# Sequence substitutions in a nanobody against a DUF503 domain-containing protein

R56 is the most distinctive residue of the site studied here: a strand arginine whose positive charge sits among the acidic residues D53, D89, D91 and E94. Around it lie a greasy strand surface, formed by I14, Y16, L58, I92 and V93, and loops that contribute P18, M19, Y50 and H55. A binder for this surface therefore has to satisfy charge and bury hydrophobic side chains at once.

The target was the DUF503 domain-containing protein from an unclassified *Fusibacter*, and the binder was a nanobody of 123 residues. Everything reported below, structures and outcomes alike, was computed by a structure prediction model rather than measured, and real binding may differ.

Target sequence: MEEDLMTIAVMTVILYTPMCHDLKCKRRIVKSTKDKLSGHFNVSVAECDYHEDYHRALIGIAMIGSDARYLEAKIQTVINFLEKTVTVDFDIVEQTIEKW

Starting nanobody: QVQLQESGGGLVQPGGSLRLSCAASGDGGDLRPVGWYRQAPGHQRELVAVKFRGGSTYYTESVKGRFTISRDNARKMVYLQMNSLKPEDTAVYYCNADILLSGSLYRYLYRYWGQGTQVTVSS

A model of the two together, with the target as the first chain:
Amino acid sequence: MEEDLMTIAVMTVILYTPMCHDLKCKRRIVKSTKDKLSGHFNVSVAECDYHEDYHRALIGIAMIGSDARYLEAKIQTVINFLEKTVTVDFDIVEQTIEKW
Amino acid sequence: QVQLQESGGGLVQPGGSLRLSCAASGDGGDLRPVGWYRQAPGHQRELVAVKFRGGSTYYTESVKGRFTISRDNARKMVYLQMNSLKPEDTAVYYCNADILLSGSLYRYLYRYWGQGTQVTVSS
Repeated sequence: MEEDLMTIAVMTVILYTPMCHDLKCKRRIVKSTKDKLSGHFNVSVAECDYHEDYHRALIGIAMIGSDARYLEAKIQTVINFLEKTVTVDFDIVEQTIEKW
Repeated sequence: QVQLQESGGGLVQPGGSLRLSCAASGDGGDLRPVGWYRQAPGHQRELVAVKFRGGSTYYTESVKGRFTISRDNARKMVYLQMNSLKPEDTAVYYCNADILLSGSLYRYLYRYWGQGTQVTVSS
């Protein structure tokens, strides 16, 4: 086994935007969330689905490291950050850690 | 596969109350979120209420204080208690739910709709 040289964490988050009446409203919320995540963490962030639905958005977040336990802790830190900073309801849809 | 079936609609006088029920059947995953929409003749379907898994709710402005959404996860039921009904609440009411389907790579919440139940508020 020796070692996996790197570990990848992926999590997906759904944001709920029931107050929005158009895609512009939702996109503003999505952009704000992406900017906050990218500005606070070393992560890759993208809107991954529901692009034409103004009541929800799927956000993907990815990060890489050499240690699965470190990434598990970082995932929890990201979740705590979202709970404190996002102004809309959201759910964590999935999180996985894969070794390479 | 999940099916949603509404019940509890009917004719009621202004000021009256109705309780709509929505039963989820089939091998559905975790219900997130659950909600009610309505559509009056000649109008687009509009969001009425949503209940999120974490317990928070959203209501469209015209129904705040009069309608209450609730859920019973054990029975897979969603409810809409409608009080102080007004003629403008007349519509077909649709239950919906987003269902998280389990698998090795989760990507989709599937949105399911009921067939609707008529609510008519008329003197």

Residues were numbered sequentially along each chain, not by an antibody scheme. The starting nanobody had no confidently predicted placement on the target. Each mutant was built on the running best, which changed only when a mutant surpassed it.

## 1. Y106H and R111Q

The first mutant combined Y106H and R111Q, both in CDR3, and it was more likely to bind than the starting design, by the model. With no reliable earlier pose, the old contacts could not be described. In the new one, binder H106 came just within reach of target E94, and binder Q111 lay near D53 and R56. Replacing an arginine near the target's own R56 with a neutral side chain may have removed a repulsion, although the two substitutions were not separated. Both were carried forward.

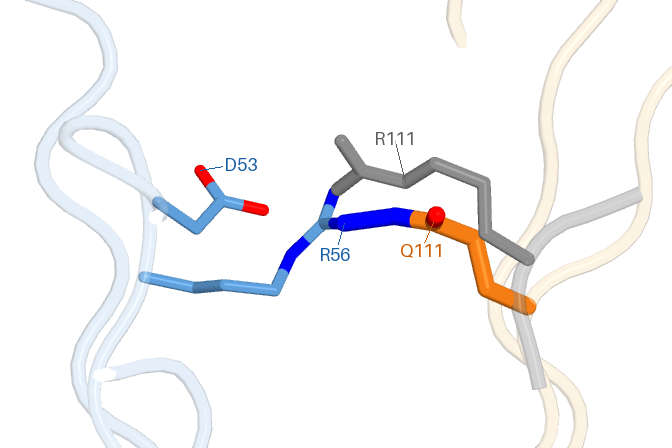
Close-up of R111Q, with the old side chain in gray, the new one in orange and target residues D53 and R56 in blue. Each close-up shows one of several predicted models, with close polar atoms joined by dashes; the text goes by what most predictions agree on, which may be fewer bonds.

## 2. Y58D

Y58D changed a single CDR2 residue, and predicted binding became far weaker. In the running best, Y58 laid its aromatic ring against target P18 and M19. With aspartate there, the model no longer placed the nanobody with confidence, so no replacement contacts could be read. A small, charged side chain is probably a poor partner for a proline and a methionine, which offer it no opposite charge. Y58 was kept.

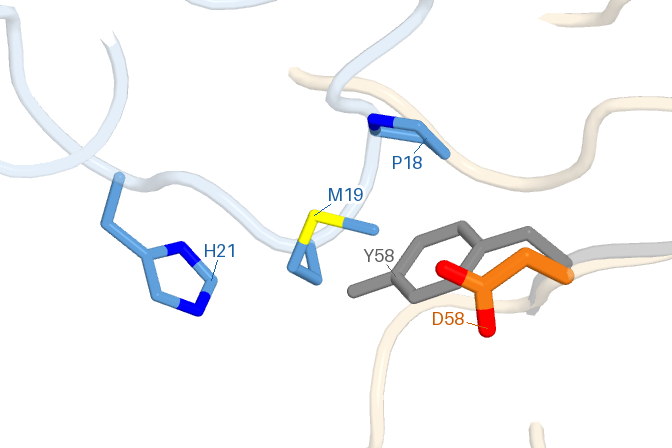
Close-up of Y58D laid onto the earlier design's pose, with target residues P18, M19 and H21.

## 3. F52W and D98E

This mutant paired F52W in CDR2 with D98E in CDR3, and it was much less likely to bind, by the model. Before the change, F52 nestled against target Y16, P18 and D89, while D98 formed a salt bridge with R56. Neither contact could be traced afterwards, because the confident placement was lost. Tryptophan is bulkier than phenylalanine and glutamate longer than aspartate, so either may have fitted badly in a space already filled; the pair does not show which mattered. The running best stayed unchanged.

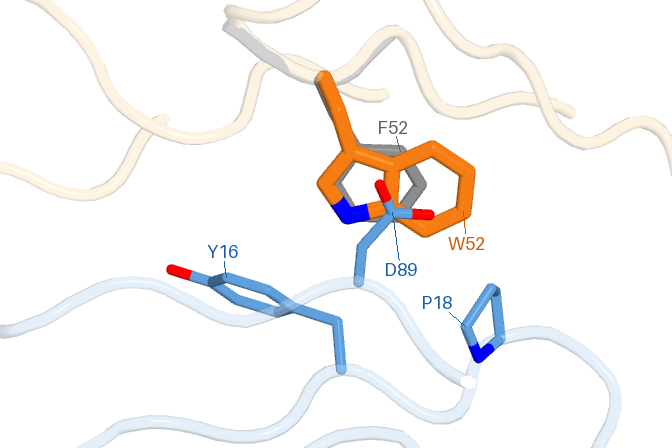
Close-up of F52W laid onto the earlier design's pose, with target residues Y16, P18 and D89.

## 4. R107N and L109I

R107N and L109I, both in CDR3, together made predicted binding stronger. R107 had rested against target E94 and hydrogen-bonded to it through its own backbone. N107 kept that backbone bond, and its side chain added a hydrogen bond to the backbone of V93 while also touching V93. At position 109 the contacts were unchanged: isoleucine, like leucine, packed against I14 and V93, and its backbone still bonded to Y50. Elsewhere, the backbone of binder R32 gained a hydrogen bond to Y16, and V50 met P18. The compact, polar amide of asparagine may suit this strand better than a long arginine, but the effect of L109I was not isolated. Both substitutions entered the running best.

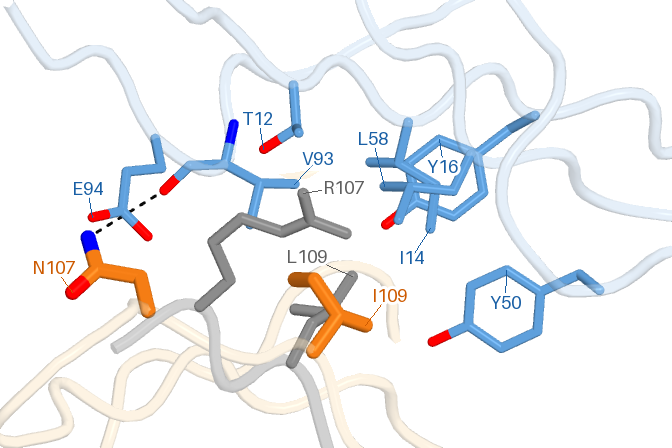
Close-up of R107N and L109I, with target residues T12, I14, Y16, Y50, L58, V93 and E94.

## 5. Y58M and I109T

Y58M in CDR2 was joined by I109T in CDR3, and the mutant was less likely to bind than the running best, by the model. M58 still covered target M19 but no longer P18. T109 held on to I14, exchanged V93 for Y16, and hydrogen-bonded to R56 instead of Y50, using both its backbone and its side chain. The whole pose shifted, and binder L47 lost its contact with P18, whereas R32 and D98 now leaned on Y16. Threonine is more polar than isoleucine, so it may have given up hydrophobic burial for its new bonds; Y58M could equally have contributed. Neither change was retained.

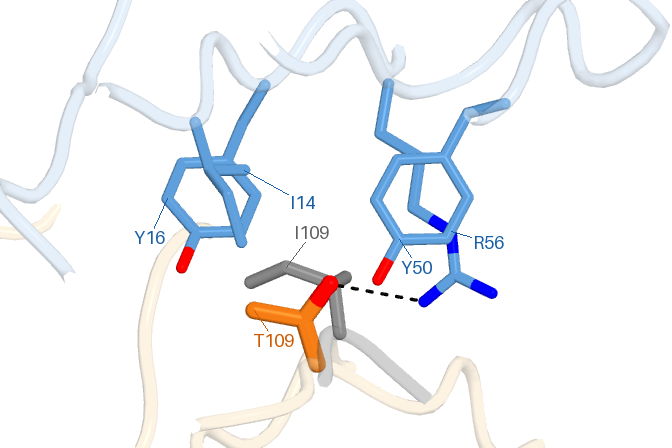
Close-up of I109T, with the old binder laid onto the new pose and target residues I14, Y16, Y50 and R56.

## 6. L31M and Y110R

L31M in CDR1 and Y110R in CDR3 gave a mutant with stronger predicted binding. Neither position had a steady contact with the target before the change, and neither gained one after it. The only recorded difference was a loss, that of binder V50 against target P18. The contacts therefore do not explain the improvement, nor do they show which substitution was responsible. Both were carried forward all the same.

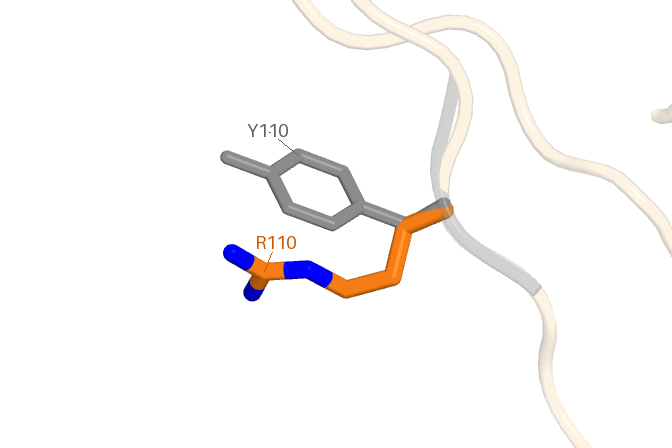
Close-up of Y110R, with no target residue close enough to be drawn.

## 7. L100I

L100I altered one CDR3 residue by little more than the branching of its side chain, and the model rated the mutant more likely to bind. Both leucine and isoleucine packed against target V93. Around them, binder I109 gained a contact with Y50, while two hydrogen bonds to Y16 disappeared, one from the backbone of R32 and one from D98. Since size and greasiness barely changed, the different shape of isoleucine may simply fit better beside V93. I100 joined the running best.

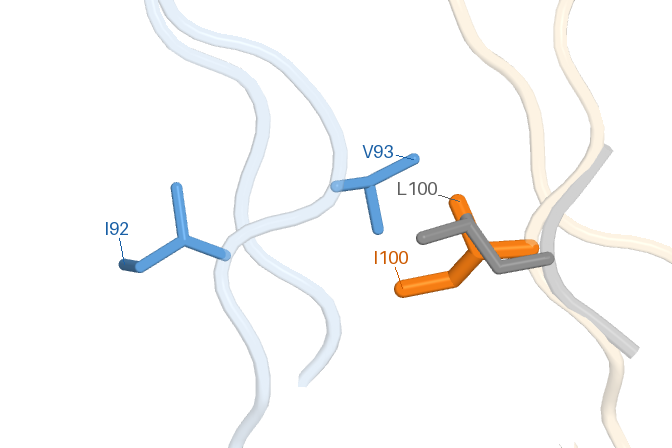
Close-up of L100I, with target residues I92 and V93.

## 8. N107R and I109L

N107R and I109L restored the starting residues at two CDR3 positions, and predicted binding was weaker. N107 had touched target V93 and E94 and hydrogen-bonded to E94 through both side chain and backbone. R107 kept the backbone bond to E94 and the side-chain bond to the backbone of V93, but its packing was now confined to E94. L109 still met I14 and Y50 and kept its backbone bond to Y50, yet it lost V93. Less cover over the hydrophobic V93 may account for the result, which agrees with the fourth mutant, where the same pair was exchanged in the opposite direction. N107 and I109 remained in place.

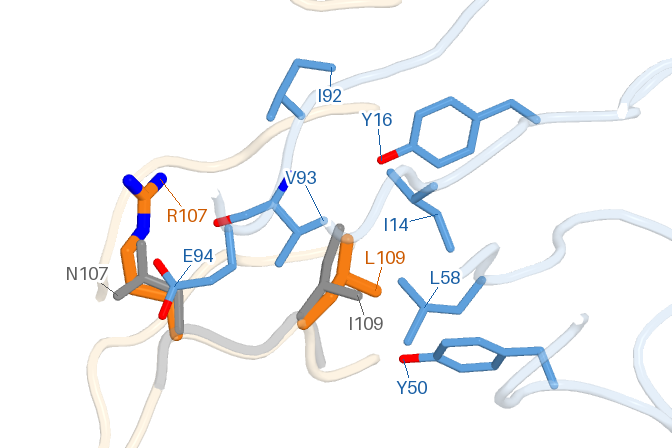
Close-up of N107R and I109L, with target residues I14, Y16, Y50, L58, I92, V93 and E94.

## 9. R53T

The CDR2 substitution R53T left the mutant less likely to bind, by the model. R53 had made no steady contact, whereas T53 came marginally close to target D91. Meanwhile, the side chain of binder N107 lost its hydrogen bond to E94. One possible reason is the loss of a positive charge facing a site rich in acids, though no direct contact of R53 supports this. The arginine was kept.

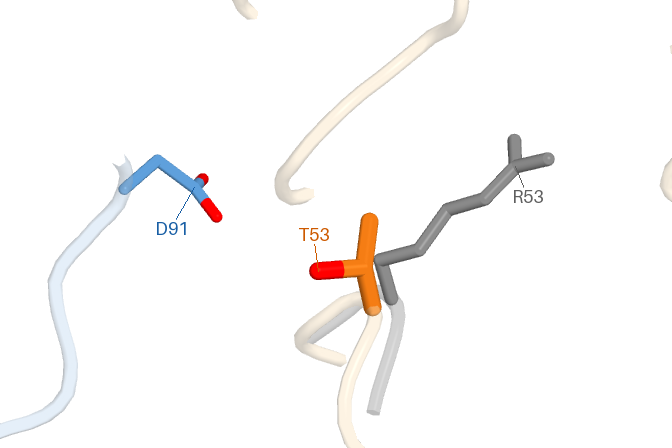
Close-up of R53T, with target residue D91.

## 10. G29I

G29I placed a bulky hydrophobic side chain in CDR1, and predicted binding was weaker than for the running best. Neither glycine nor isoleucine touched the target steadily. Binder D98 gained a hydrogen bond to Y16, while N107 lost its bond to E94. These small exchanges do not clearly explain the outcome. The larger side chain may have disturbed the loop itself, but the contacts cannot show that. G29 stayed.

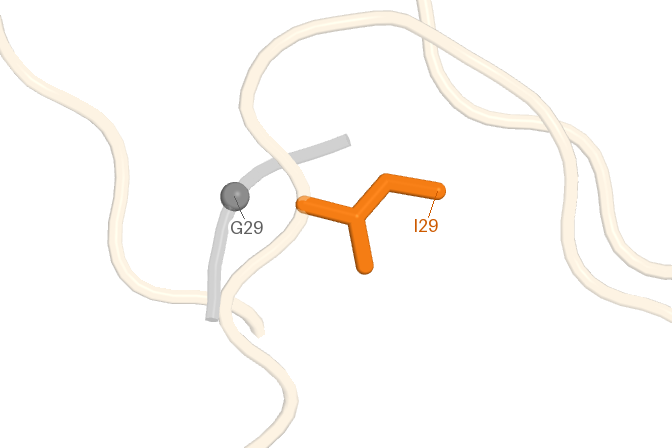
Close-up of G29I, with no target residue close enough to be drawn.

## 11. Q111E

Q111E introduced a negative charge in CDR3, and the mutant was less likely to bind, by the model. Q111 had packed against target R56, and E111 formed a salt bridge with that same arginine. Bonds to Y16 also appeared, from D98 and from the backbone of R32. Against these gains, Y37 lost its hydrogen bond to H55, N107 its bond to E94, and I109 its backbone bond to Y50. The new charge may also have been repelled by nearby D53, which would offset some of the attraction to R56. Q111 was retained.

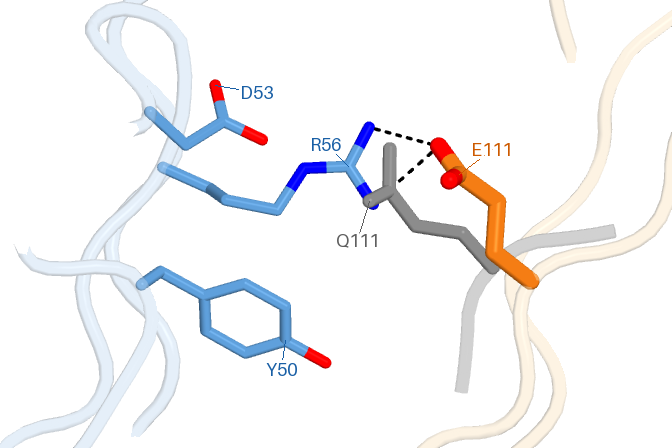
Close-up of Q111E, with target residues Y50, D53 and R56.

## 12. Y58S and R110S

Combining Y58S in CDR2 with R110S in CDR3 made predicted binding far weaker. Y58 had covered both target P18 and M19, whereas S58 reached only P18. R110 had come just close enough to brush Y50, and S110 had no steady contact. A new hydrogen bond from D98 to Y16 did not make up for this. The small, polar serine at position 58 probably left hydrophobic surface uncovered, although a share of the effect may belong to R110S. The running best was unchanged.

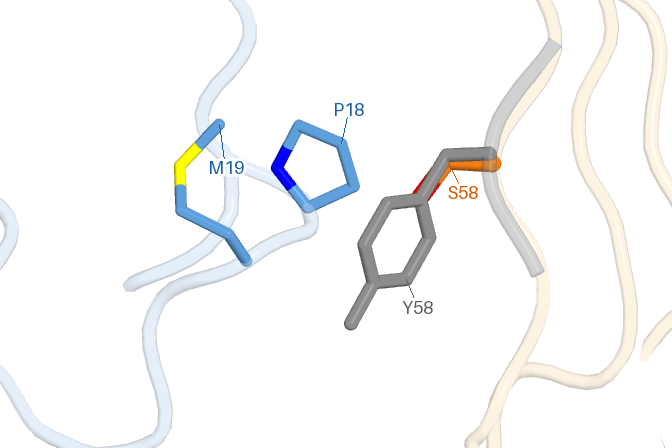
Close-up of Y58S, with target residues P18 and M19.

## 13. Y108W and I109W

Two neighboring CDR3 residues became tryptophan, as Y108W and I109W, and the mutant was much less likely to bind, by the model. Y108 had come slightly within range of target V93, and W108 had no steady contact. W109 kept I14, Y50 and V93, added Y16, and hydrogen-bonded to Y50. However, binder I100 and N107 both lost their packing on V93, and N107 also lost its bond to E94. The bulk of the new rings may have pushed these neighbors away, so that one residue's wider contact came at the expense of others. Neither tryptophan was kept.

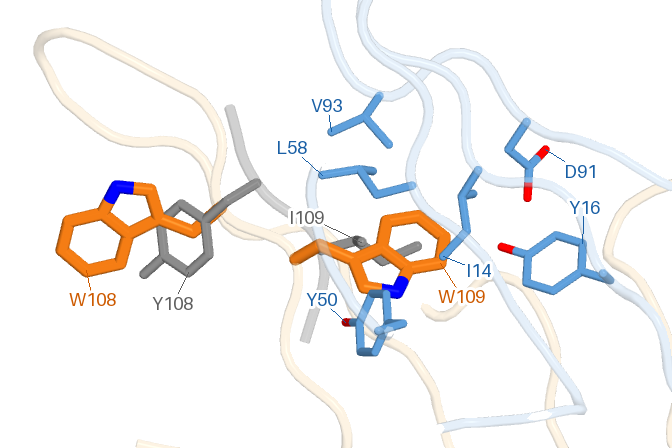
Close-up of Y108W and I109W, with target residues I14, Y16, Y50, L58, D91 and V93.

## 14. P33A

P33A, in CDR1, produced stronger predicted binding. Alanine packed against target Y16 just as proline had. Nearby, V50 regained P18, and D98 now packed on both Y16 and R56, while I109 lost its contact with Y50. The smaller side chain may have given its neighbors room to settle closer to the target. A33 was carried forward.

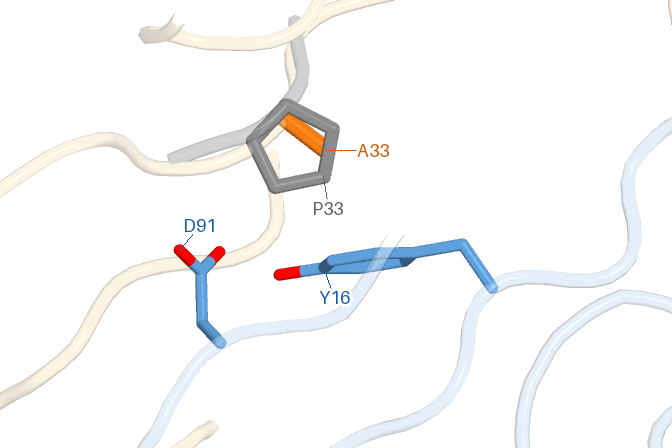
Close-up of P33A, with target residues Y16 and D91.

## 15. G54S and L101R

With G54S in CDR2 and L101R in CDR3, the mutant was about as likely to bind as the running best, by the model. S54 came marginally close to target D89, where glycine had made no steady contact. Position 101 had none before or after. So slight a contact fits an unchanged prediction, although two opposing effects could also have canceled. The substitutions were not adopted.

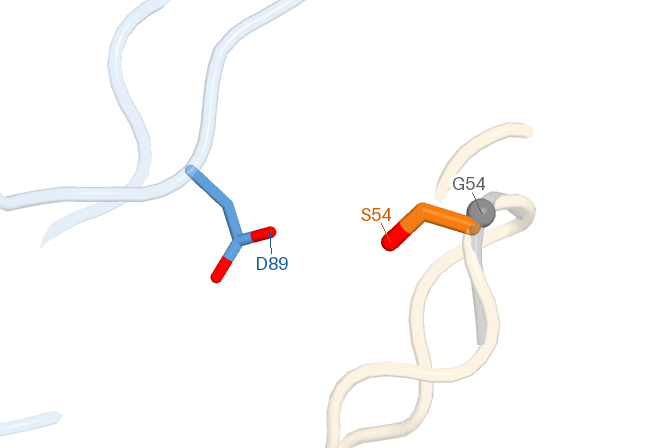
Close-up of G54S, with target residue D89.

## 16. F52W and N96G

F52W returned, this time with N96G in CDR3, and predicted binding was far weaker. F52 had packed against target Y16, P18 and D89, and N96 had hydrogen-bonded to R56. The confident placement vanished, and both contacts with it. Glycine has no side chain with which to replace the asparagine's bond, and tryptophan may again have been too large, but the two effects cannot be divided. The running best stood.

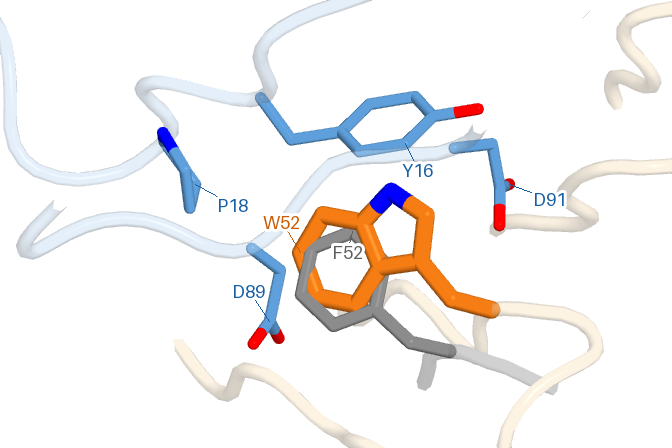
Close-up of F52W, with target residues Y16, P18, D89 and D91.

## The final design

The overall best was thus the mutant that added P33A, which also carried Y106H, R111Q, R107N, L109I, L31M, Y110R and L100I. By the model it was far more likely to bind than the starting design, and its interface was predicted with confidence.

Final nanobody: QVQLQESGGGLVQPGGSLRLSCAASGDGGDMRAVGWYRQAPGHQRELVAVKFRGGSTYYTESVKGRFTISRDNARKMVYLQMNSLKPEDTAVYYCNADIILSGSLHNYIRQYWGQGTQVTVSS

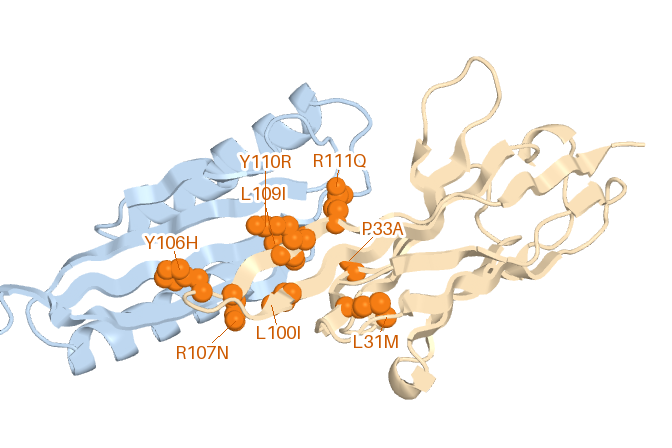
The whole final complex, with the target in pale blue, the binder in pale orange and the side chains that differ from the start as orange spheres.

## What this target wants from a binder

The predictions favor a broad aromatic side chain at binder position 58, over target P18 and M19. Aspartate alone was heavily penalized there, and methionine and serine also appeared in weaker mutants, though with partner substitutions. Phenylalanine is favored at 52, against Y16, P18 and D89; tryptophan accompanied a large loss twice, each time with another change.

Around R56, the modelled interface uses D98 for a salt bridge and N96 for a hydrogen bond. Replacements at both were tried only beside F52W, so their separate value remains uncertain. Position 111 seems to want a neutral, polar glutamine: glutamate alone weakened the prediction despite its salt bridge, while the original arginine was replaced only together with Y106H. On the acidic side, R32 pairs with D91 in the final model, and keeping R53 is favored even without a direct contact.

Along the strand containing V93 and E94, isoleucine is favored at 100 and, with less certainty, at 109, where leucine, threonine and tryptophan all occurred in weaker combinations. Asparagine at 107 appears to suit the strand's backbone better than arginine, but the two were always exchanged together with residue 109. A small alanine at 33 is favored beside Y16. The main things to avoid are charge or lost bulk over P18 and M19, oversized rings in filled spaces, and a new contact bought at the cost of several old ones.